Scientist: The target is a bL25 domain-containing protein of the large ribosomal subunit, from Actinomycetota: MALFKLVAQERSEFGKGAARRARREGLVPAVVYGQGGVASHVAVDAHELQLALRDAKGIIEISVAGKTLSCAAKDVQRDYIRNSVKHVDLVVLTPAEVSARSAS

The starting nanobody, numbered sequentially rather than by an antibody scheme, is: QVQLQESGGGLVQAGGSLRLSCAASGSIDDIILGTWYRQAPGKQREWVATMFRDGDLRYASSVEGRFTLSRDNAKNTVYLQMNSLKPEDTAVYYCNLFDVDDMYWGQGTQVTVSS

Structure prediction before any mutation:
């Protein structure tokens, strides 16, 4: 079981222009969906994300605004023309889910 | 520009049912996250339910078993079926839809459950 540490930036701007600008800067827009239904909209490094996505069962540790969240990739939107990740859904794991993935 | 319109709210007796609709006024290519929130007077906004693009559905514990999400992609509409309503469900219900680039909010629809 691999652990991938990613630093994320909170997104304050939305829309096609803002998203395209983030991708040009080497970032991928992402949503981090918490256990209480709280969605956080962030951007993560495209290269680090690609490495993390190689392991379907890996834990992705997101650091944003001084918080650390253990996540798994739920769904990946890809741009097949650019051969890149366009967006990713990340789901915060419960402690039980983290333990289960670590024990594998 | 996409605008969301919630509808289907109203007054209902406890134990009754309502179906809320959240319809986009423009084209949304892919909805990746559809969420309902509610806010009762004097309380903080509370998460109700979330629909993911892959079909996964999640519900707050207070509504699980009573509320059901669904969607009609042809109509760009997300539905919240609310059964076995309780007075505690009284709130303004807000729809939030997110595609890969944009986030959209509705204006809210009032649900009032009388005892």
């Amino acid at each position: 079981m691999a652990l991938f540490k990613l630093v994320a930036q909170e997104r304050s701007e939305f829309g096609k222009g803002a998203a395209r600008r983030a991708r040009r800067e080497g970032l991928v827009p992402a949503v981090v969906y918490g256990q209480g239904g709280v969605a956080s909209h962030v951007a993560v490094d495209a290269h680090e994300l690609q490495l993390a996505l190689r392991d379907a069962k890996g834990i992705i540790e997101i650091s944003v605004a001084g918080k650390t969240l253990s996540c798994a990739a739920k769904d990946v939107q890809r741009d097949y023309i650019r051969n890149s990740v366009k967006h990713v859904d990340l789901v915060v794991l419960t402690p039980a889910e983290v333990s289960a993935r670590s024990a594998s | 520009q996409v605008q969301l319109q919630e509808s289907g709210g109203g007054l209902v007796q406890a134990g009754g049912s309502l179906r809320l609709s959240c319809a986009a006024s423009g084209s949304i290519d892919d909805i990746i996250l559809g969420t309902w929130y509610r806010q009762a007077p004097g309380k903080q906004r509370e998460w109700v339910a979330t629909m993911f693009r892959d079909g996964d559905l999640r519900y707050a514990s207070s509504v699980e078993g009573r509320f059901t999400l669904s969607r009609d992609n042809a109509k760009n509409t997300v539905y919240l079926q609310m059964n076995s309503l309780k007075p505690e469900d009284t709130a303004v219900y807000y729809c939030n839809l997110f595609d890969v680039d944009d986030m959209y909010w509705g204006q809210g629809t009032q649900v009032t459950v009388s005892s």

What is the site like?

Colleague: It spans the target's helical K16, A19 and R23, loop residues including F14 and G15, and strands bearing V31, Y33, H41, K74, D75, Q77 and H87. All structures and effects here are computed predictions, judged at the interface, rather than measurements. The starting nanobody has no reliable placement, so its contacts are unknown.

Scientist: What does D to R at position 101, in CDR3, do?

Colleague: It is predicted to be damaging. The mutant also lacks a reliable placement, so contacts cannot say why.

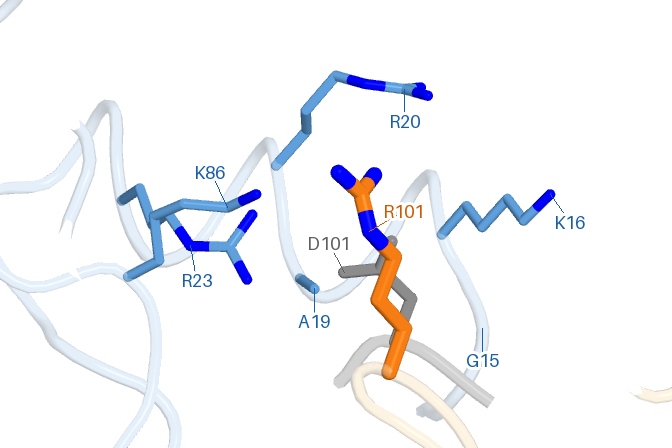
D to R at position 101 near target K16, R20 and R23, with the old side chain gray, the new orange and target residues blue. Only one of the repeated predictions is pictured each time, with dashes for its possible hydrogen bonds; the text goes by what most predictions agree on, which may be fewer bonds.

Scientist: And F to W at position 98 with D to P at position 102, both in CDR3?

Colleague: That pair is predicted to be damaging too, and the binding mode stays uncertain.

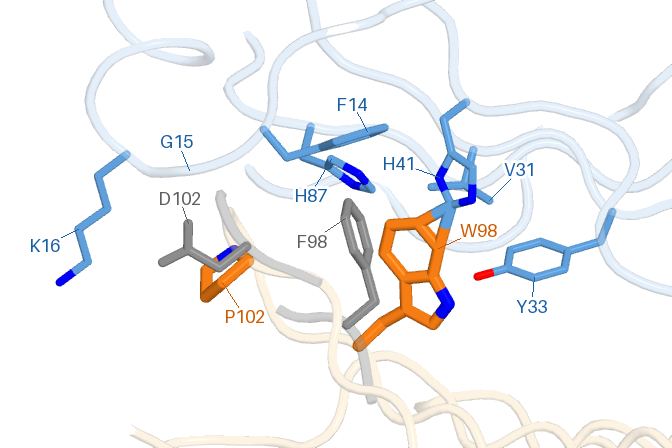
F to W at position 98 and D to P at position 102, near target F14, G15 and H41.

Scientist: What about I to L at position 32 in CDR1, with R to L at position 58 in CDR2?

Colleague: The prediction is damaging. Without a dependable pose, neither replacement can be singled out.

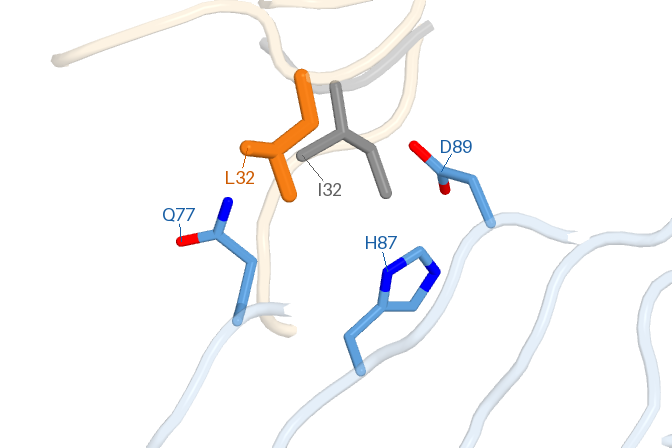
I to L at position 32, near target Q77, H87 and D89.

Scientist: Suppose CDR3 takes V to F at position 100 and M to Y at position 103?

Colleague: These larger aromatics are predicted to be damaging, again with no trustworthy contacts to interpret.

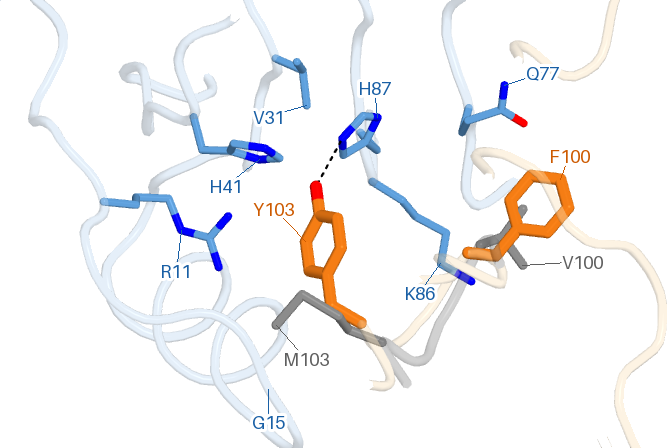
V to F at position 100 and M to Y at position 103, near target H41, Q77 and H87.

Scientist: How does L to M at position 33, in CDR1, fare?

Colleague: It is predicted to be advantageous and becomes the parent sequence. A defined pose appears, with M33 against target A39. Unbranched, flexible methionine may fit where leucine cannot.

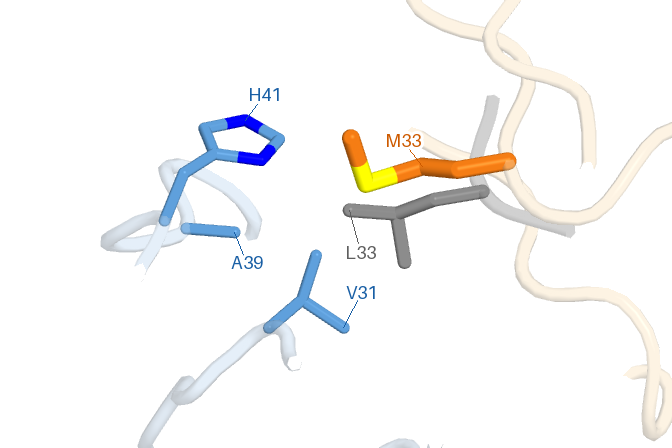
L to M at position 33, near target V31, A39 and H41.

Scientist: In CDR2, R53 forms a salt bridge with target D75 and hydrogen-bonds to Q77, while R58 hydrogen-bonds to the target backbone at G34 and Q35. What about R to M at position 53 with R to S at position 58?

Colleague: Together they are predicted to be severely damaging. The pose becomes uncertain, plausibly because neither newcomer can reproduce arginine's long polar reach.

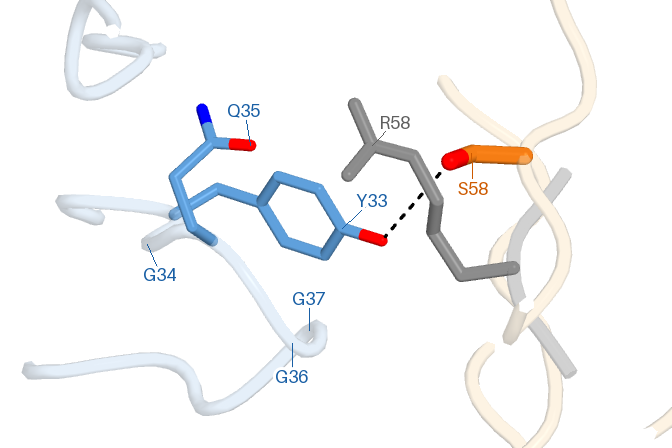
R to S at position 58, near target G34, Q35 and G36.

Scientist: Binder D102 rests against target G15. What comes of D to G at position 102?

Colleague: This is predicted to be advantageous and is carried forward. Glycine only grazes target F14 and G15, but binder V100 gains a backbone hydrogen bond to target R23 and meets Q77 and H87. Some contacts elsewhere lapse, yet glycine may let CDR3 settle better.

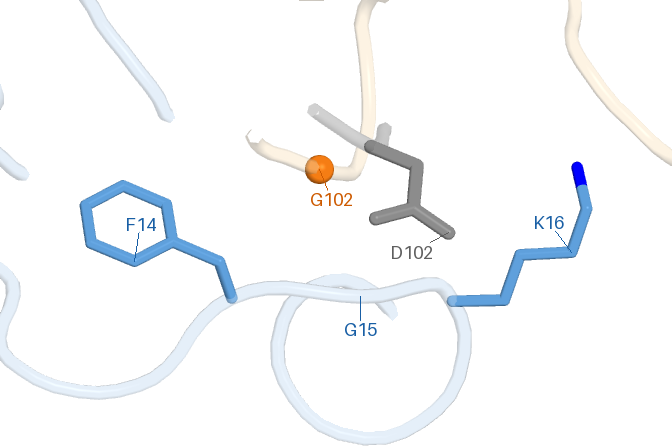
D to G at position 102, near target F14, G15 and K16.

Scientist: Binder F98 lies against target H41. What about F to D at position 98?

Colleague: It is predicted to be strongly damaging, leaving no reliable pose. In this parent sequence, aspartate apparently cannot compensate for the lost ring.

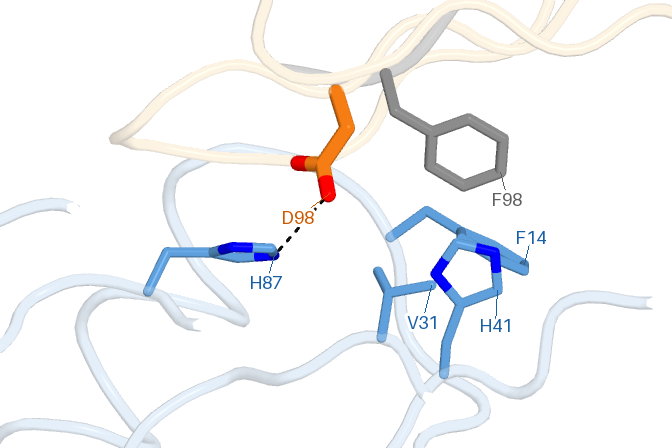
F to D at position 98, near target V31, H41 and H87.

Scientist: And M to Q at position 103, where methionine touches target F14?

Colleague: That mutant is predicted to be damaging. Binder F98 picks up target V31, but glutamine merely brushes F14, so lost nonpolar contact may be the cost.

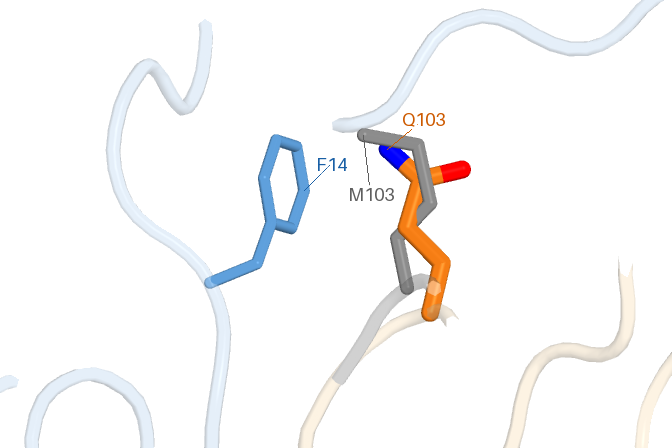
M to Q at position 103, beside target F14.

Scientist: What about F to D at position 98 and M to Q at position 103 together, replacing the residues at target H41 and F14?

Colleague: The combination is predicted to be strongly advantageous and becomes the parent sequence. D98 hydrogen-bonds to target H41, and Q103 lies against both F14 and H41. Binder M33 also reaches target Y33, and binder D101 reaches G15. Each replacement is unfavorable alone, so they seem interdependent: perhaps removing the ring lets glutamine join aspartate around the histidine.

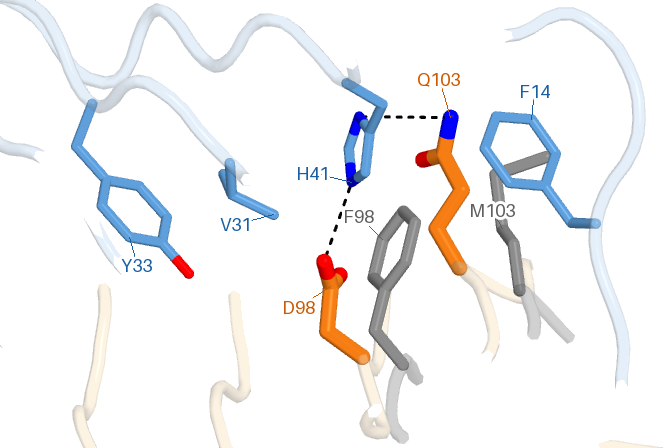
F to D at position 98 and M to Q at position 103, near target F14 and H41.

Scientist: Binder D29 and D56 form salt bridges with target K16 and K74, respectively. What about D to H at position 29 with D to V at position 56?

Colleague: A severely damaging effect is predicted, and the placement becomes unreliable. Losing acidic partners for the lysines is a likely cause, though their shares are unknown.

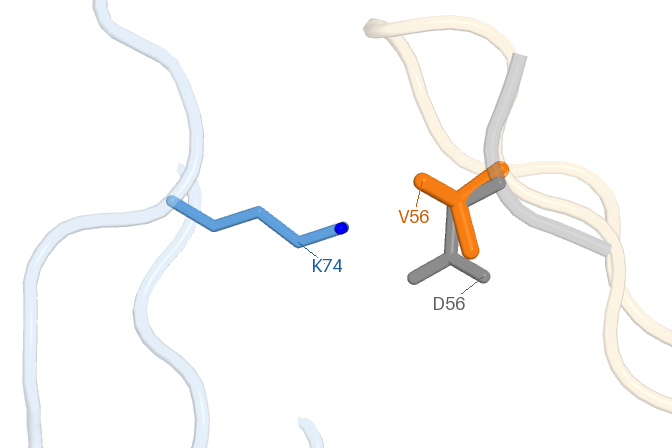
D to V at position 56, overlaid on the parent pose beside target K74.

Scientist: Binder G102 skims target R11, F14 and G15, and Q103 contacts F14 and H41. What of G to D at position 102 with Q to M at position 103?

Colleague: These reversions are predicted to be strongly damaging. Both residues still touch the target, but binder D101 loses its G15 contact and a salt bridge to K16, suggesting a less well seated loop.

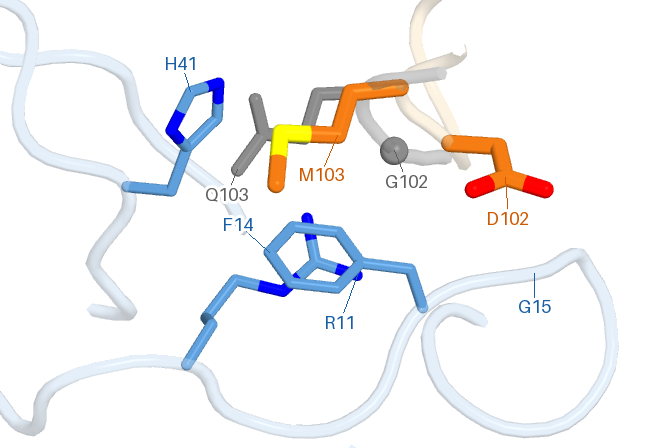
G to D at position 102 and Q to M at position 103, near target F14, G15 and H41.

Scientist: And Q to Y at position 103, from that same spot against target F14 and H41?

Colleague: Tyrosine is predicted to be highly damaging. It touches the same residues, so the contacts leave this unexplained.

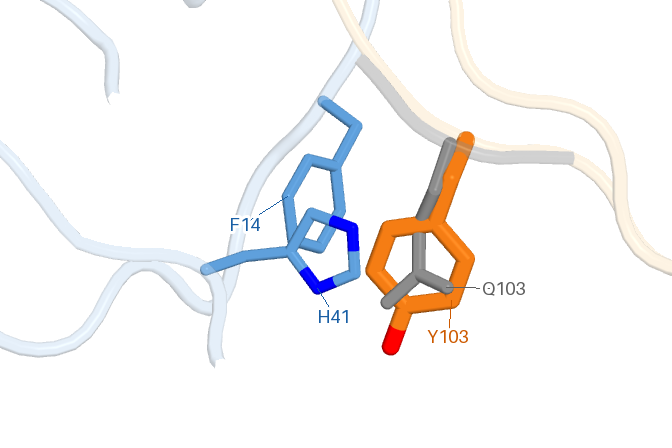
Q to Y at position 103, beside target F14 and H41.

Scientist: In CDR1, I32 touches target Q77 and H87, while binder G34 has no lasting contact. What about I to T at position 32 with G to A at position 34?

Colleague: The pair is predicted to be advantageous and joins the parent sequence. T32 keeps only Q77 and A34 makes no persistent contact, but binder T50 now touches and hydrogen-bonds to target Y33. The benefit may be indirect, and neither replacement can take sole credit.

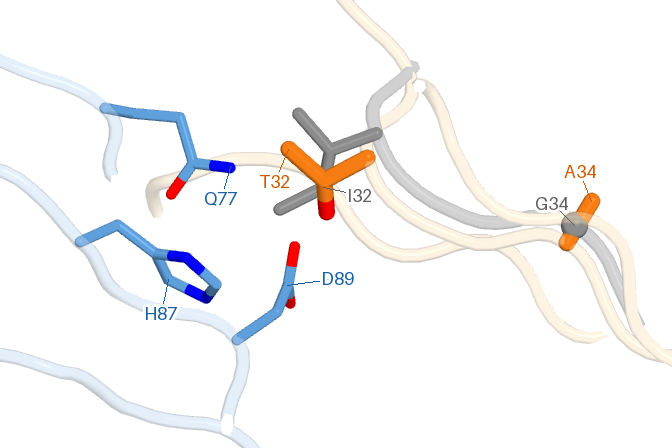
I to T at position 32 and G to A at position 34, with target Q77, H87 and D89.

Scientist: What about G to K at position 102, where glycine lightly touches target R11, F14 and G15?

Colleague: It is predicted to be severely damaging, with no dependable pose. A long, positive side chain may crowd the loop or repel target R11 and K16.

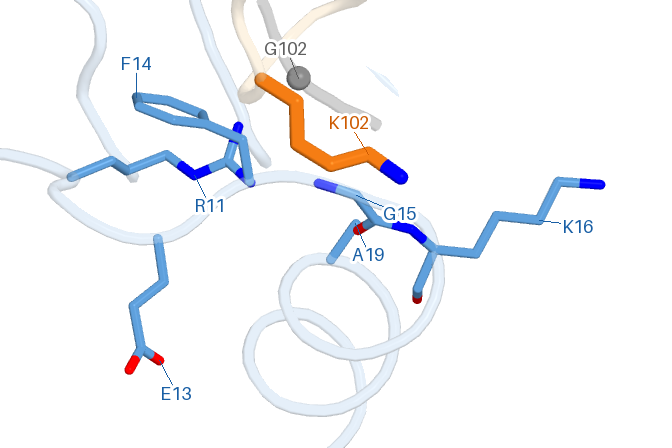
G to K at position 102, overlaid on the parent pose near target R11, F14, G15 and K16.

Scientist: Binder R53 pairs with target D75 and leans on Q77. What does R to N at position 53 do?

Colleague: This too is predicted to be severely damaging, and the pose is lost. Short, neutral asparagine cannot form the salt bridge, which probably anchors CDR2.

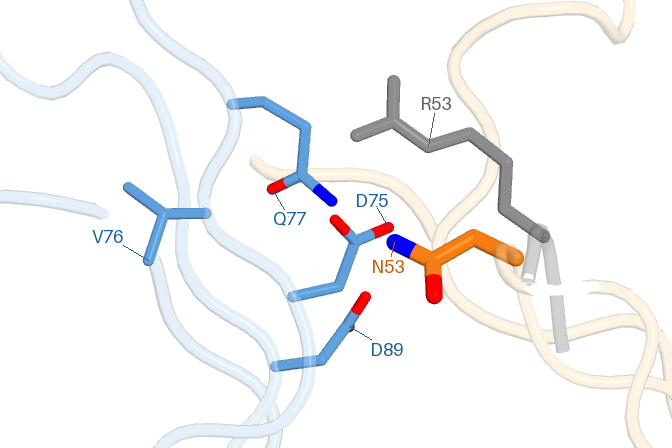
R to N at position 53, overlaid on the parent pose near target D75 and Q77.

Scientist: Binder M33 contacts target V31 and Y33, and Q103 touches F14 and now hydrogen-bonds to H41. What about M to F at position 33 with Q to M at position 103?

Colleague: The mutant is predicted to be strongly damaging. F33 adds target A39, but M103 lacks the H41 hydrogen bond. Binder T50 and D101 also lose hydrogen bonds to target Y33 and R11. Extra nonpolar contact seemingly cannot repay these losses.

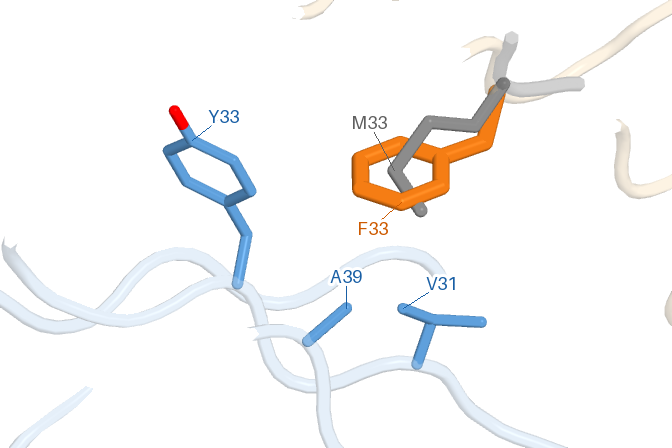
M to F at position 33, near target V31, Y33 and A39.

Scientist: Binder F52 sits against target Y33 and K74, with Q103 still at F14 and H41. What about F to S at position 52 with Q to Y at position 103?

Colleague: They are predicted to be highly damaging. The nanobody shifts, S52 scarcely reaches target Y33, and Y103 retains only H41, without the hydrogen bond. Losing the F52 ring may contribute, but Y103 is already unfavorable alone.

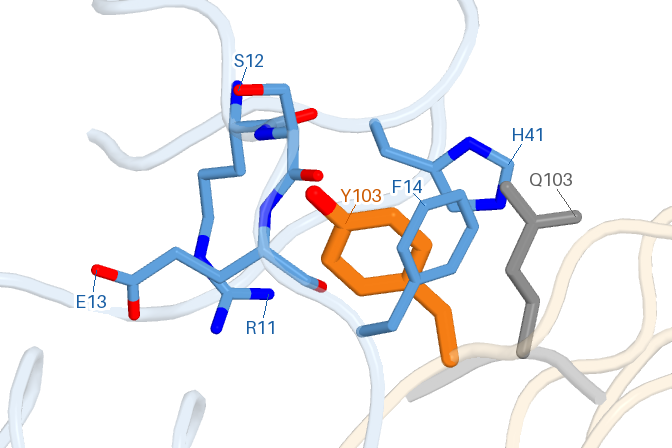
Q to Y at position 103, near target R11, F14 and H41.

Scientist: Which design comes out best overall?

Colleague: The one carrying T32, M33, A34, D98, G102 and Q103, with a confidently predicted interface and a large predicted advantage over the start: QVQLQESGGGLVQAGGSLRLSCAASGSIDDITMATWYRQAPGKQREWVATMFRDGDLRYASSVEGRFTLSRDNAKNTVYLQMNSLKPEDTAVYYCNLDDVDGQYWGQGTQVTVSS

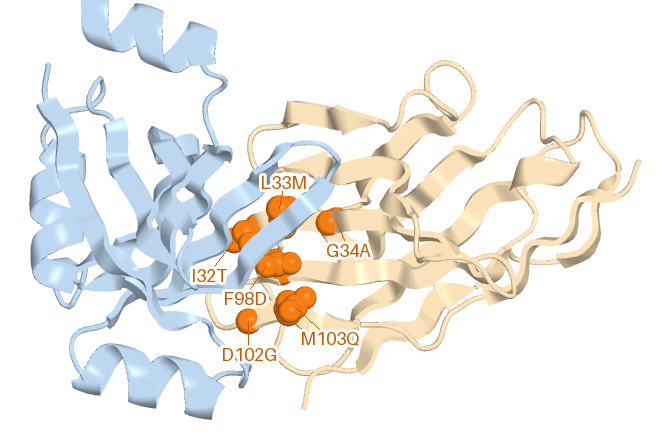
The final complex, target pale blue and binder pale orange, with side chains that differ from the start as orange spheres.

Scientist: So what does this target want from a binder?

Colleague: The predictions favor complementary charges: binder R53 for target D75, binder D54 and D56 for K74, and binder D101 for R23. They favor polar D98 and Q103 together at target H41, with glycine at binder position 102, while binder V100 and D101 make backbone hydrogen bonds to the target. Around target Y33, they favor flexible M33, hydrogen-bonding T50 and aromatic F52 on the binder, with T32 and A34 kept as a pair. They disfavor removing the charge at binder position 53, positive residues at 101 or 102, tyrosine at 103, and introducing either D98 or Q103 without the other.